# Fitting a nanobody to an ABM domain-containing protein

This site on an ABM domain-containing protein posed a mixed chemical problem. Phenylalanines and leucines, which favor burial, lay among arginines, glutamates and histidines, which need water or polar partners. A nanobody had to cover the first kind without stranding the second, across helices, strands and loops.

Target sequence: MITVMNRIGVKPEFAAQFEESFRNRAGLVDGMPGFIRNEVLKPTKPGDPYIVLTYWQDEPSFRAWTESDEFKQGHARSGSLPHDAFTGRPVLEVHDVLLSSDN

Starting nanobody: DVQLVESGGGLVQPGGSLRLSCAASGFTFIDYATGWFRQAPGKEREFIGAIESYGGFPYYAVSEKGRFTISRDNSKNTLYLQMNSLRPEDTAVYYCAADSDTRGGLFEEEDFAYWGQGTLVTVSS

Here is the predicted structure of the unmutated complex.
């Protein structure tokens, strides 16, 4: 099981528009093979990024998602954001889950 | 061998539109950030925008005011630049570039390891 963490800096004046773009993309990833879970994390402190956190069975499953029509559809919807909405390039990291603890 | 091949350039009238394509080969496309630069005659090369590895939201130069749209299709190993409302000042050679560094910051020209040969766009009546 892996996680994909996409850290996205958004200017405060565009925060609401950014959040709406993800609501418009909701559900596109849910049916993808090897998909486990999706969380869109909102920062609690000024200057911290949004995080799109997804869980996949393996990295090939995530890569197949990035090549899918569903992925392209989601990104077409995000093209509605102003070009200057972001504070920098997004940072994407892939991790193996070393330890997990659930109740 | 790594190759980036731009196409779609040409002569267009002011107010017109063009779509540029960049076909990538010789590397795992989704592992690379890909972007567009341009160089007008007698000027330094300037950044237009890029899409990070795996895809996502396009990131545009501060100077870009919404006439251009960057997209990529990971299944076709292709990056696109849609240019609308073209002006004579947009006359330039347009370059596709790729970089595998995903550590964040800003997209700097020196961080891009691979470059296409460029495609000429001429905006003239």
């Amino acid at each position: 099981m892996i996680t994909v963490m996409n850290r996205i800096g958004v200017k405060p004046e565009f925060a609401a528009q950014f959040e709406e773009s993800f609501r418009n993309r909701a559900g596109l990833v849910d049916g993808m093979p090897g998909f486990i879970r999706n969380e869109v994390l909102k920062p609690t402190k000024p200057g911290d990024p949004y995080i799109v956190l997804t869980y996949w069975q393996d990295e090939p499953s995530f890569r197949a998602w990035t090549e899918s029509d569903e992925f392209k559809q989601g990104h077409a919807r995000s093209g509605s954001l102003p070009h200057d909405a972001f504070t920098g390039r997004p940072v994407l990291e892939v991790h193996d889950v070393l330890l997990s603890s659930d109740n | 061998d790594v190759q980036l091949v731009e196409s779609g350039g040409g002569l267009v009238q002011p107010g017109g539109s063009l779509r540029l394509s960049c076909a990538a080969s010789g590397f795992t496309f989704i592992d690379y950030a890909t972007g567009w630069f341009r160089q007008a005659p007698g000027k330094e090369r300037e950044f237009i925008g890029a899409i990070e590895s795996y895809g996502g939201f396009p990131y545009y130069a501060v100077s870009e005011k919404g006439r251009f749209t960057i997209s990529r299709d990971n299944s076709k190993n292709t990056l696109y630049l849609q240019m609308n409302s073209l002006r004579p000042e947009d006359t330039a050679v347009y370059y596709c570039a790729a970089d595998s560094d995903t550590r964040g910051g800003l997209f700097e020209e020196e961080d891009f390891a691979y470059w296409g040969q460029g495609t000429l766009v001429t905006v003239s009546s």

All structures and effects on binding described here were computed by structure prediction, and none was measured at the bench.

At the start, CDR2 supplied much of the interface. Binder Y54 lay against target F62, R63, T66 and L92, and binder F57 against target F18, F22, S78, L81 and F86. Binder D31, E52 and D73 formed salt bridges with target R63, R89 and K72, respectively. Each design applied script-chosen edits to the baseline, meaning the best nanobody so far.

## 1. E52Y/Y54K/L106V

E52Y/Y54K/L106V was predicted to be very harmful, and the starting design remained the baseline. In CDR2, the edits removed the acid paired with target R89 and replaced the ring beside target F62 and R63 with a cation. Binder L106, in CDR3, had only grazed the target. Either CDR2 edit could plausibly have done the damage, but the variant could not be placed reliably.

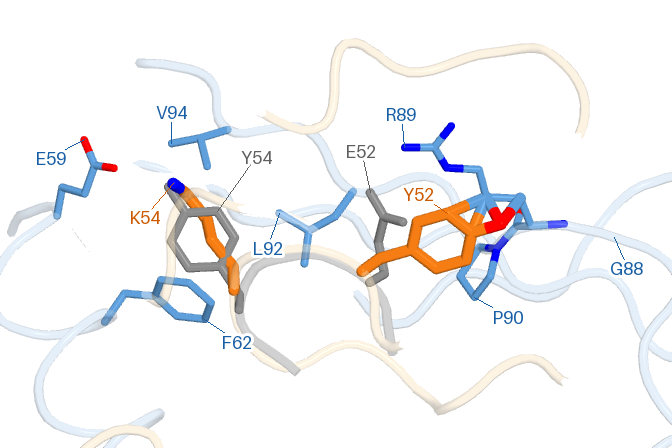
Binder edits Y54K and E52Y near target E59, F62, R89, P90 and L92, with old side chains gray, new ones orange and target residues blue. Throughout, dashed lines are the polar contacts of just the one model drawn; the text goes by what most predictions agree on, which may be fewer bonds.

## 2. I30Y/L106Q/F107E

I30Y/L106Q/F107E was predicted to be harmless but no help, and was not kept. In CDR1, Y30 retained the isoleucine's contact with target R63, reached target F62 and hydrogen-bonded to target E59. However, binder D31 lost its salt bridge and binder Y54 its hydrogen bonds. Neither new CDR3 residue engaged the target steadily, whereas F107 had rested against target R89. Gains and losses may have cancelled.

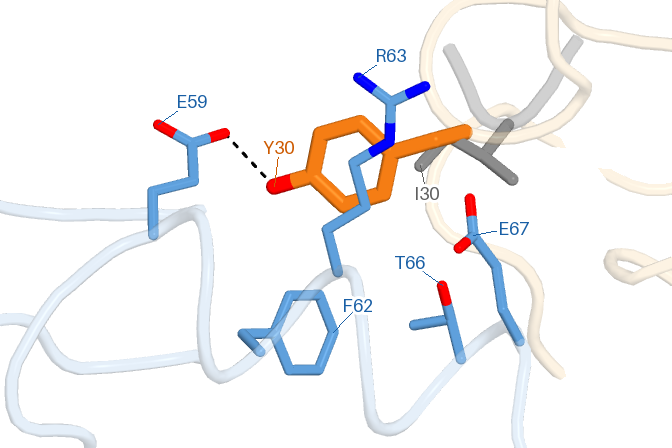
Binder edit I30Y beside target E59, F62, R63, T66 and E67.

## 3. Y59V/L106D

Y59V/L106D was predicted to strengthen binding and became the baseline. Binder Y59, in CDR2, had leaned on target loop residues F86 and G88, while the smaller valine only brushed target G88 and P90. Binder D106 stayed as peripheral as the leucine, and the backbone hydrogen bond between binder G105 and target R89 disappeared. These contacts did not explain the gain. An acid near target R89 might have been favorable, but neither edit was tried alone.

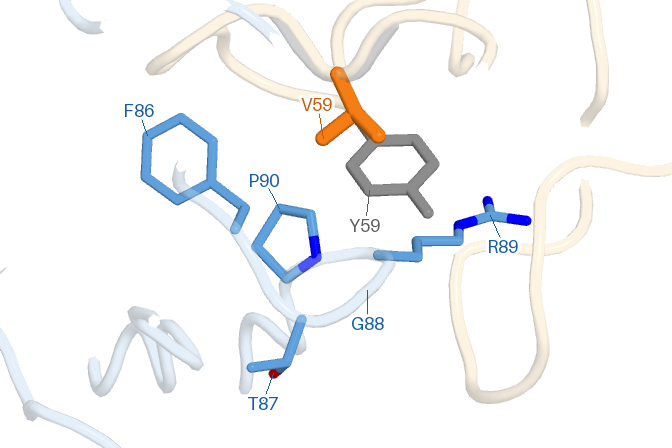
Binder edit Y59V beside target F86, T87, G88, R89 and P90.

## 4. Y54F/S100E/R103K

Y54F/S100E/R103K gave a better predicted binder, and all three edits were carried forward. Binder F54 kept the ring's contacts with target F62, R63, T66 and L92 while giving up hydrogen bonds to target E59 and R63, which suggested that the hydroxyl was dispensable. Binder G105 regained its backbone bond to target R89. CDR3 positions 100 and 103 had no lasting target contact before or after, though an indirect contribution could not be excluded.

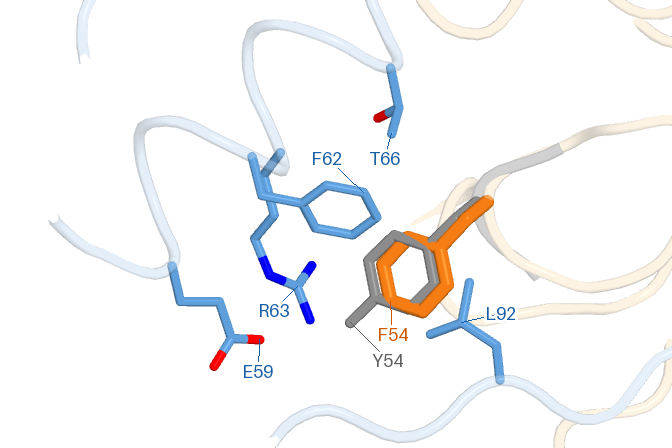
Binder edit Y54F among target E59, F62, R63, T66 and L92.

## 5. G56I

G56I was predicted to destabilize the complex greatly and was discarded. This CDR2 residue kept its backbone hydrogen bond to target H75 and added side-chain contact there, and binder G55 also bonded to that histidine. Yet binder E52 lost its salt bridge to target R89, binder F54 left target R63, and binder F57 left target L81. A branched side chain probably distorted a loop that relied on glycine's small size or flexibility.

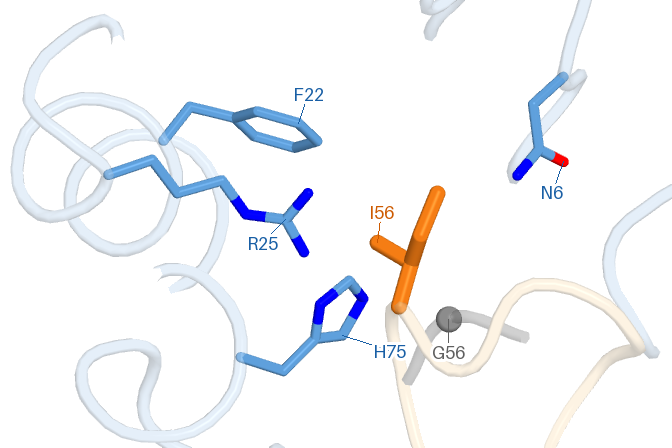
Binder edit G56I near target N6, F22, R25 and H75.

## 6. S53R

S53R was predicted to be helpful and joined the baseline. The CDR2 serine had made no persistent target contact, whereas arginine hydrogen-bonded to the backbone of target L92, in a strand. Its length probably let it reach an acceptor beyond serine's range. The gain came even though binder G105 again lost its bond to target R89.

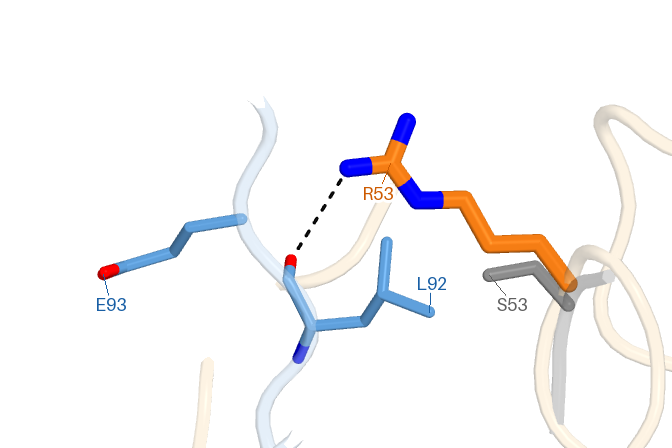
Binder edit S53R beside target L92 and E93.

## 7. E52D/T102N

E52D/T102N was predicted to weaken binding, so the baseline stood. Binder E52 had paired with target R89 and lain against target P90, but the shorter aspartate merely skimmed target L92. CDR3 position 102 stayed out of steady contact. The nanobody shifted, gaining contacts with target H83, P90 and V94 while losing the binder's D31 salt bridge, its R53 hydrogen bond and the contact of its F57 with target L81. Glutamate's reach seemed to matter, although E52D was not isolated.

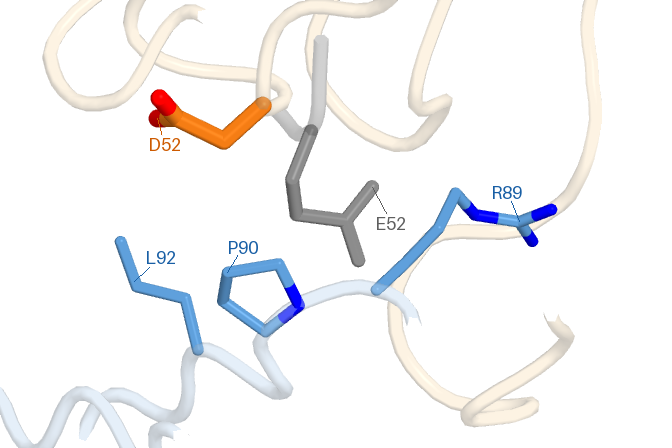
Binder edit E52D near target R89, P90 and L92.

## 8. D31E/F54S/P58Q

D31E/F54S/P58Q produced a far poorer predicted binder and was dropped. Serine removed the ring that had covered target F62, R63, T66 and L92, and glutamate lengthened the acid facing target R63. Binder P58 had scarcely met target F86 but may have stiffened CDR2. With no dependable arrangement of the complex, the loss could not be traced to one edit.

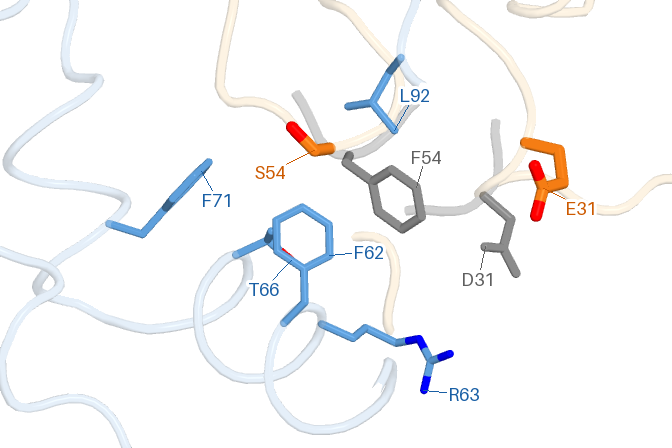
Binder edits F54S and D31E with target F62, R63, T66, F71 and L92.

## 9. D31E/F54I/D106E

D31E/F54I/D106E was predicted to weaken binding sharply, leaving the baseline unchanged. Binder E31 lacked the salt bridge to target R63 and sat near the like charge of target E59. Binder I54 still met target F62 and L92 but no longer R63 or T66. Binder E106 remained marginal, and G105 recovered its bond to target R89. Charge repulsion and the loss of a broad, flat ring were both plausible causes.

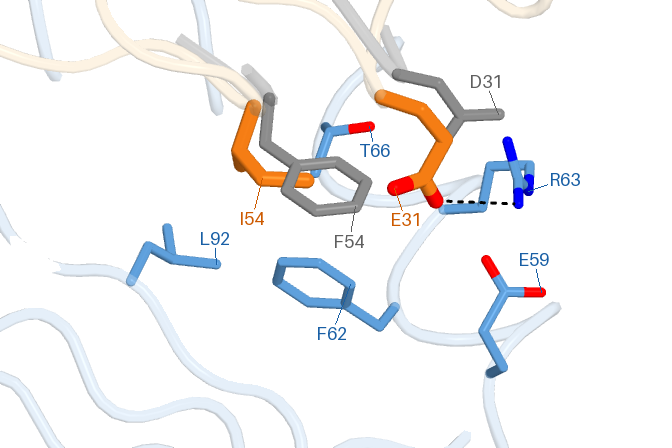
Binder edits F54I and D31E among target E59, F62, R63, T66 and L92.

## 10. D31F

D31F was predicted to be harmful and was not adopted. The salt bridge to target R63 gave way to a glancing contact with target E59. Binder F54 also lost touch with target R63, and binder V59 with target G88. An uncharged ring apparently could not replace an acid at this charged part of the site.

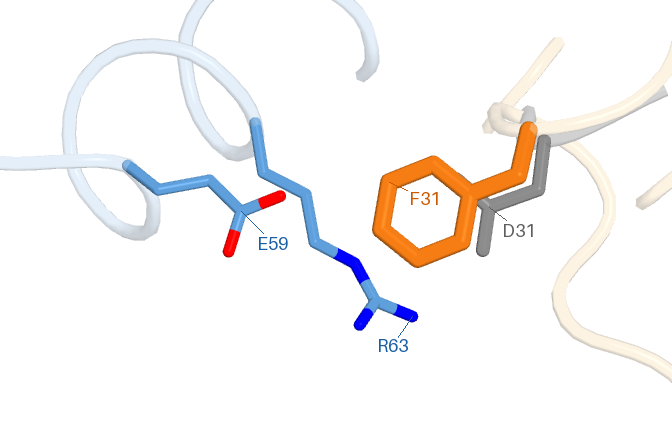
Binder edit D31F beside target E59 and R63.

## 11. D31Y/G56L/F57D

D31Y/G56L/F57D was predicted to destabilize the complex severely and was set aside. In the baseline, binder F57 had nestled among target F18, F22, R25, L81 and F86, a largely nonpolar patch where burying aspartate would be costly. The other edits removed the acid facing target R63 and a CDR2 glycine. Any of these could have contributed, and the variant's placement was too uncertain to show new contacts.

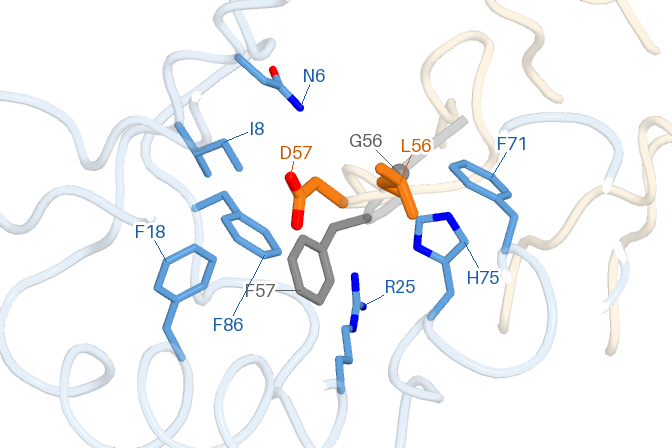
Binder edits F57D and G56L, laid onto the earlier design's pose, near target F18, R25, F71, H75 and F86.

## 12. R53K/F57H/F107R

R53K/F57H/F107R made a much poorer predicted binder and was rejected. Binder K53 did not keep arginine's bond to target L92. The smaller, more polar H57 touched target I8, F86 and P90 but abandoned target F18, F22, R25 and L81. In CDR3, R107 hardly met target R89, where phenylalanine had rested, and binder D101 lost its backbone hydrogen bond to that residue. Every edit gave up an interaction, so the cost may have been shared.

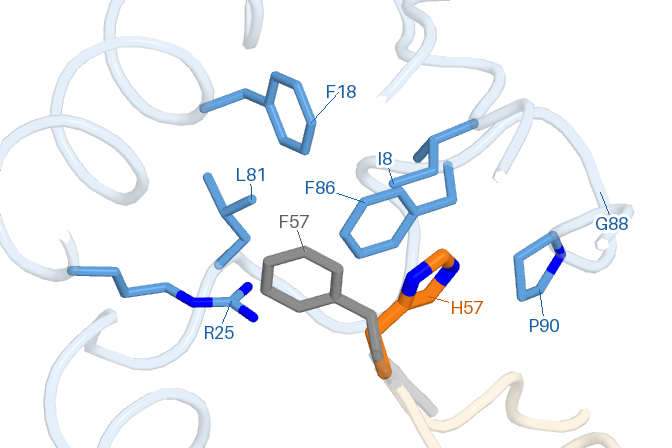
Binder edit F57H among target I8, F18, R25, L81, F86 and P90.

## 13. G56I

G56I, now on the baseline carrying R53, was again predicted to be very harmful and was not kept. Isoleucine pressed against target F71 and H75, which glycine had only brushed, and binder F57 gained target P90. As in design 5, binder E52, F54 and F57 lost their respective interactions with target R89, R63 and L81. The repetition supported the inference that bulk here displaced neighboring CDR2 residues.

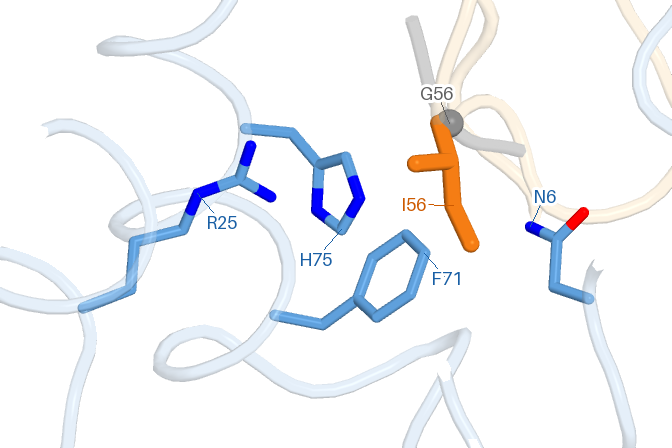
Binder edit G56I near target N6, R25, F71 and H75.

## 14. I30E/G55M/V59Q

I30E/G55M/V59Q was predicted to weaken binding greatly, and the baseline held. Binder E30 formed a salt bridge with target R63 but placed its charge beside target E67, both formerly met by the neutral isoleucine. Binder M55 reached target P90, where glycine had only grazed target F71. Binder Q59 traded valine's contact with target G88 for a hydrogen bond to its backbone, and also met target F86. Meanwhile, binder F57 lost target F18 and F86. That loss and the charge repulsion may have outweighed the additions.

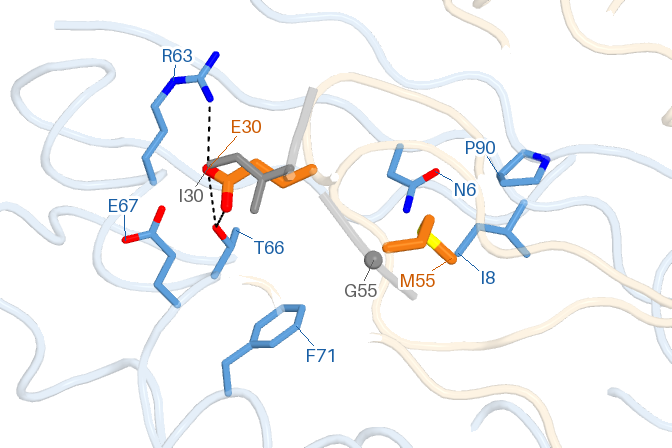
Binder edits I30E and G55M with target R63, T66, E67, F71 and P90.

## 15. D31P

D31P was predicted to destabilize the complex strongly and was discarded. Proline gave up the salt bridge to target R63 and found no stable partner. Binder F54 also left target R63, and binder framework residues E64 and F68 lost their hold on target H83. The penalty exceeded that of D31F, perhaps because proline also constrained the CDR1 backbone.

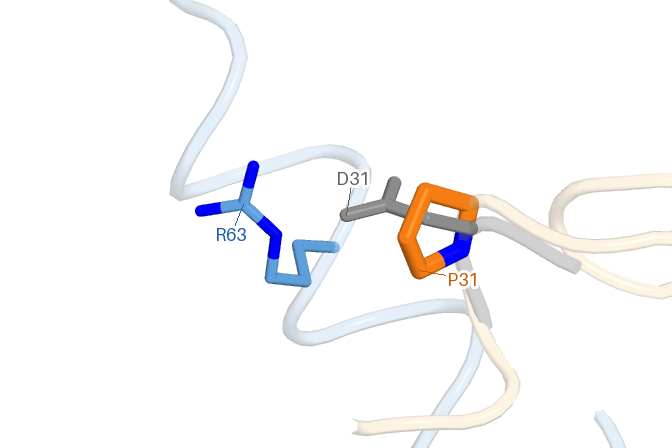
Binder edit D31P beside target R63.

## 16. G56N/P58Y

G56N/P58Y yielded a far poorer predicted binder and was not carried forward. Binder G56 had only lightly touched target F71 and H75, and binder P58 target F86. No trustworthy placement emerged for the variant, so contacts could not explain the result. Replacing both a glycine and a proline may have reshaped the loop presenting binder F57.

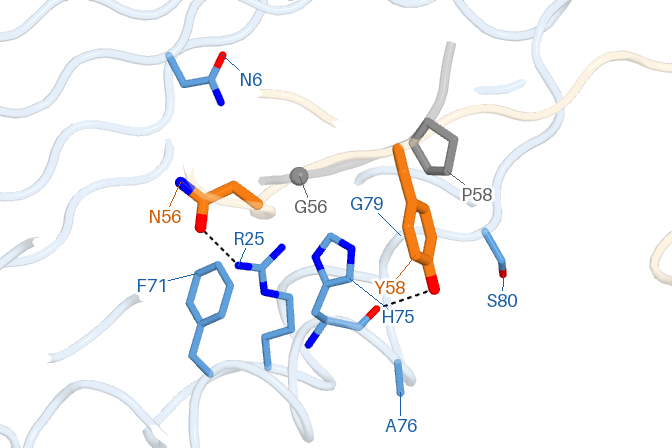
Binder edits G56N and P58Y near target R25, F71, H75, A76, G79 and S80.

## 17. D99V

D99V was predicted to be highly harmful, and the baseline was retained. This CDR3 aspartate had made only faint contact with target R89, and valine made no steady contact at all. Binder D101 gained a salt bridge to target R89, but binder R53, F57 and V59 lost their respective interactions with target L92, L81 and G88. Binder D99 may therefore have supported CDR2 indirectly.

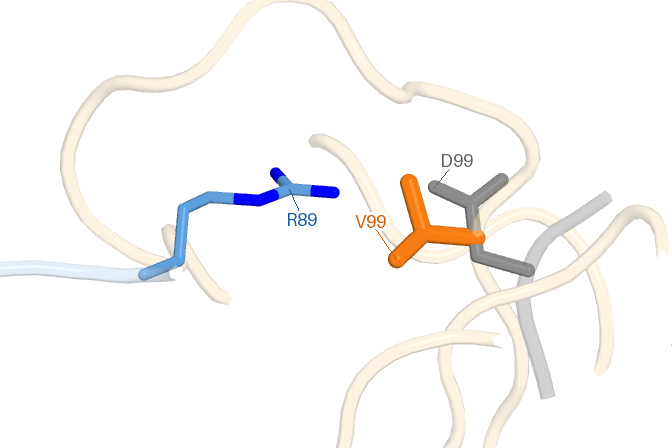
Binder edit D99V near target R89.

## The final design

Design 6 was the best overall and a far better predicted binder than the starting nanobody. It carried S53R/Y54F/Y59V/S100E/R103K/L106D.

Final sequence: DVQLVESGGGLVQPGGSLRLSCAASGFTFIDYATGWFRQAPGKEREFIGAIERFGGFPVYAVSEKGRFTISRDNSKNTLYLQMNSLRPEDTAVYYCAADEDTKGGDFEEEDFAYWGQGTLVTVSS

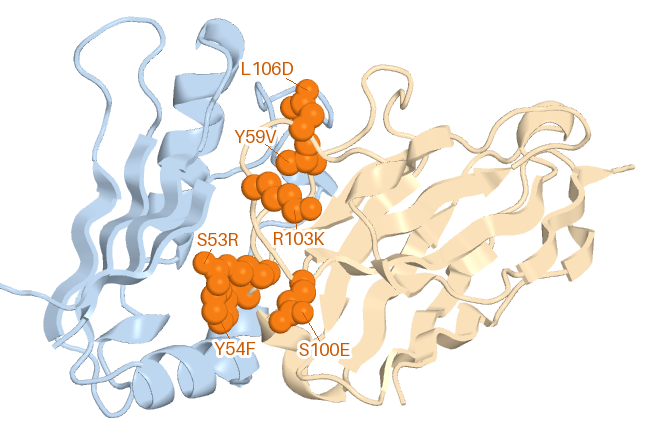
The whole final complex, with the target pale blue, the binder pale orange and side chains that differ from the start shown as orange spheres.

## What this target wants from a binder

The predictions favored an interface built on CDR2, with binder F54 against target F62, R63, T66 and L92, and binder F57 among target F18, F22, R25, L81 and F86. Designs with smaller or charged residues at either position fared badly, though always alongside other edits.

Around these rings, the predictions favored polar side chains of suitable reach on the binder: aspartate at 31 for target R63, glutamate at 52 for target R89, and arginine at 53 for the backbone of target L92. Binder V59 and D106 helped as a pair, for unclear reasons. Framework contacts with target T66, E67, K72 and H83 completed the interface but were never edited.

The predictions argued against bulk at binder G56, phenylalanine or proline in place of D31, and valine in place of D99. They also hinted that binder acids should stay clear of target E59 and E67. New contacts generally did not pay when they pulled the CDR2 rings away from their existing partners.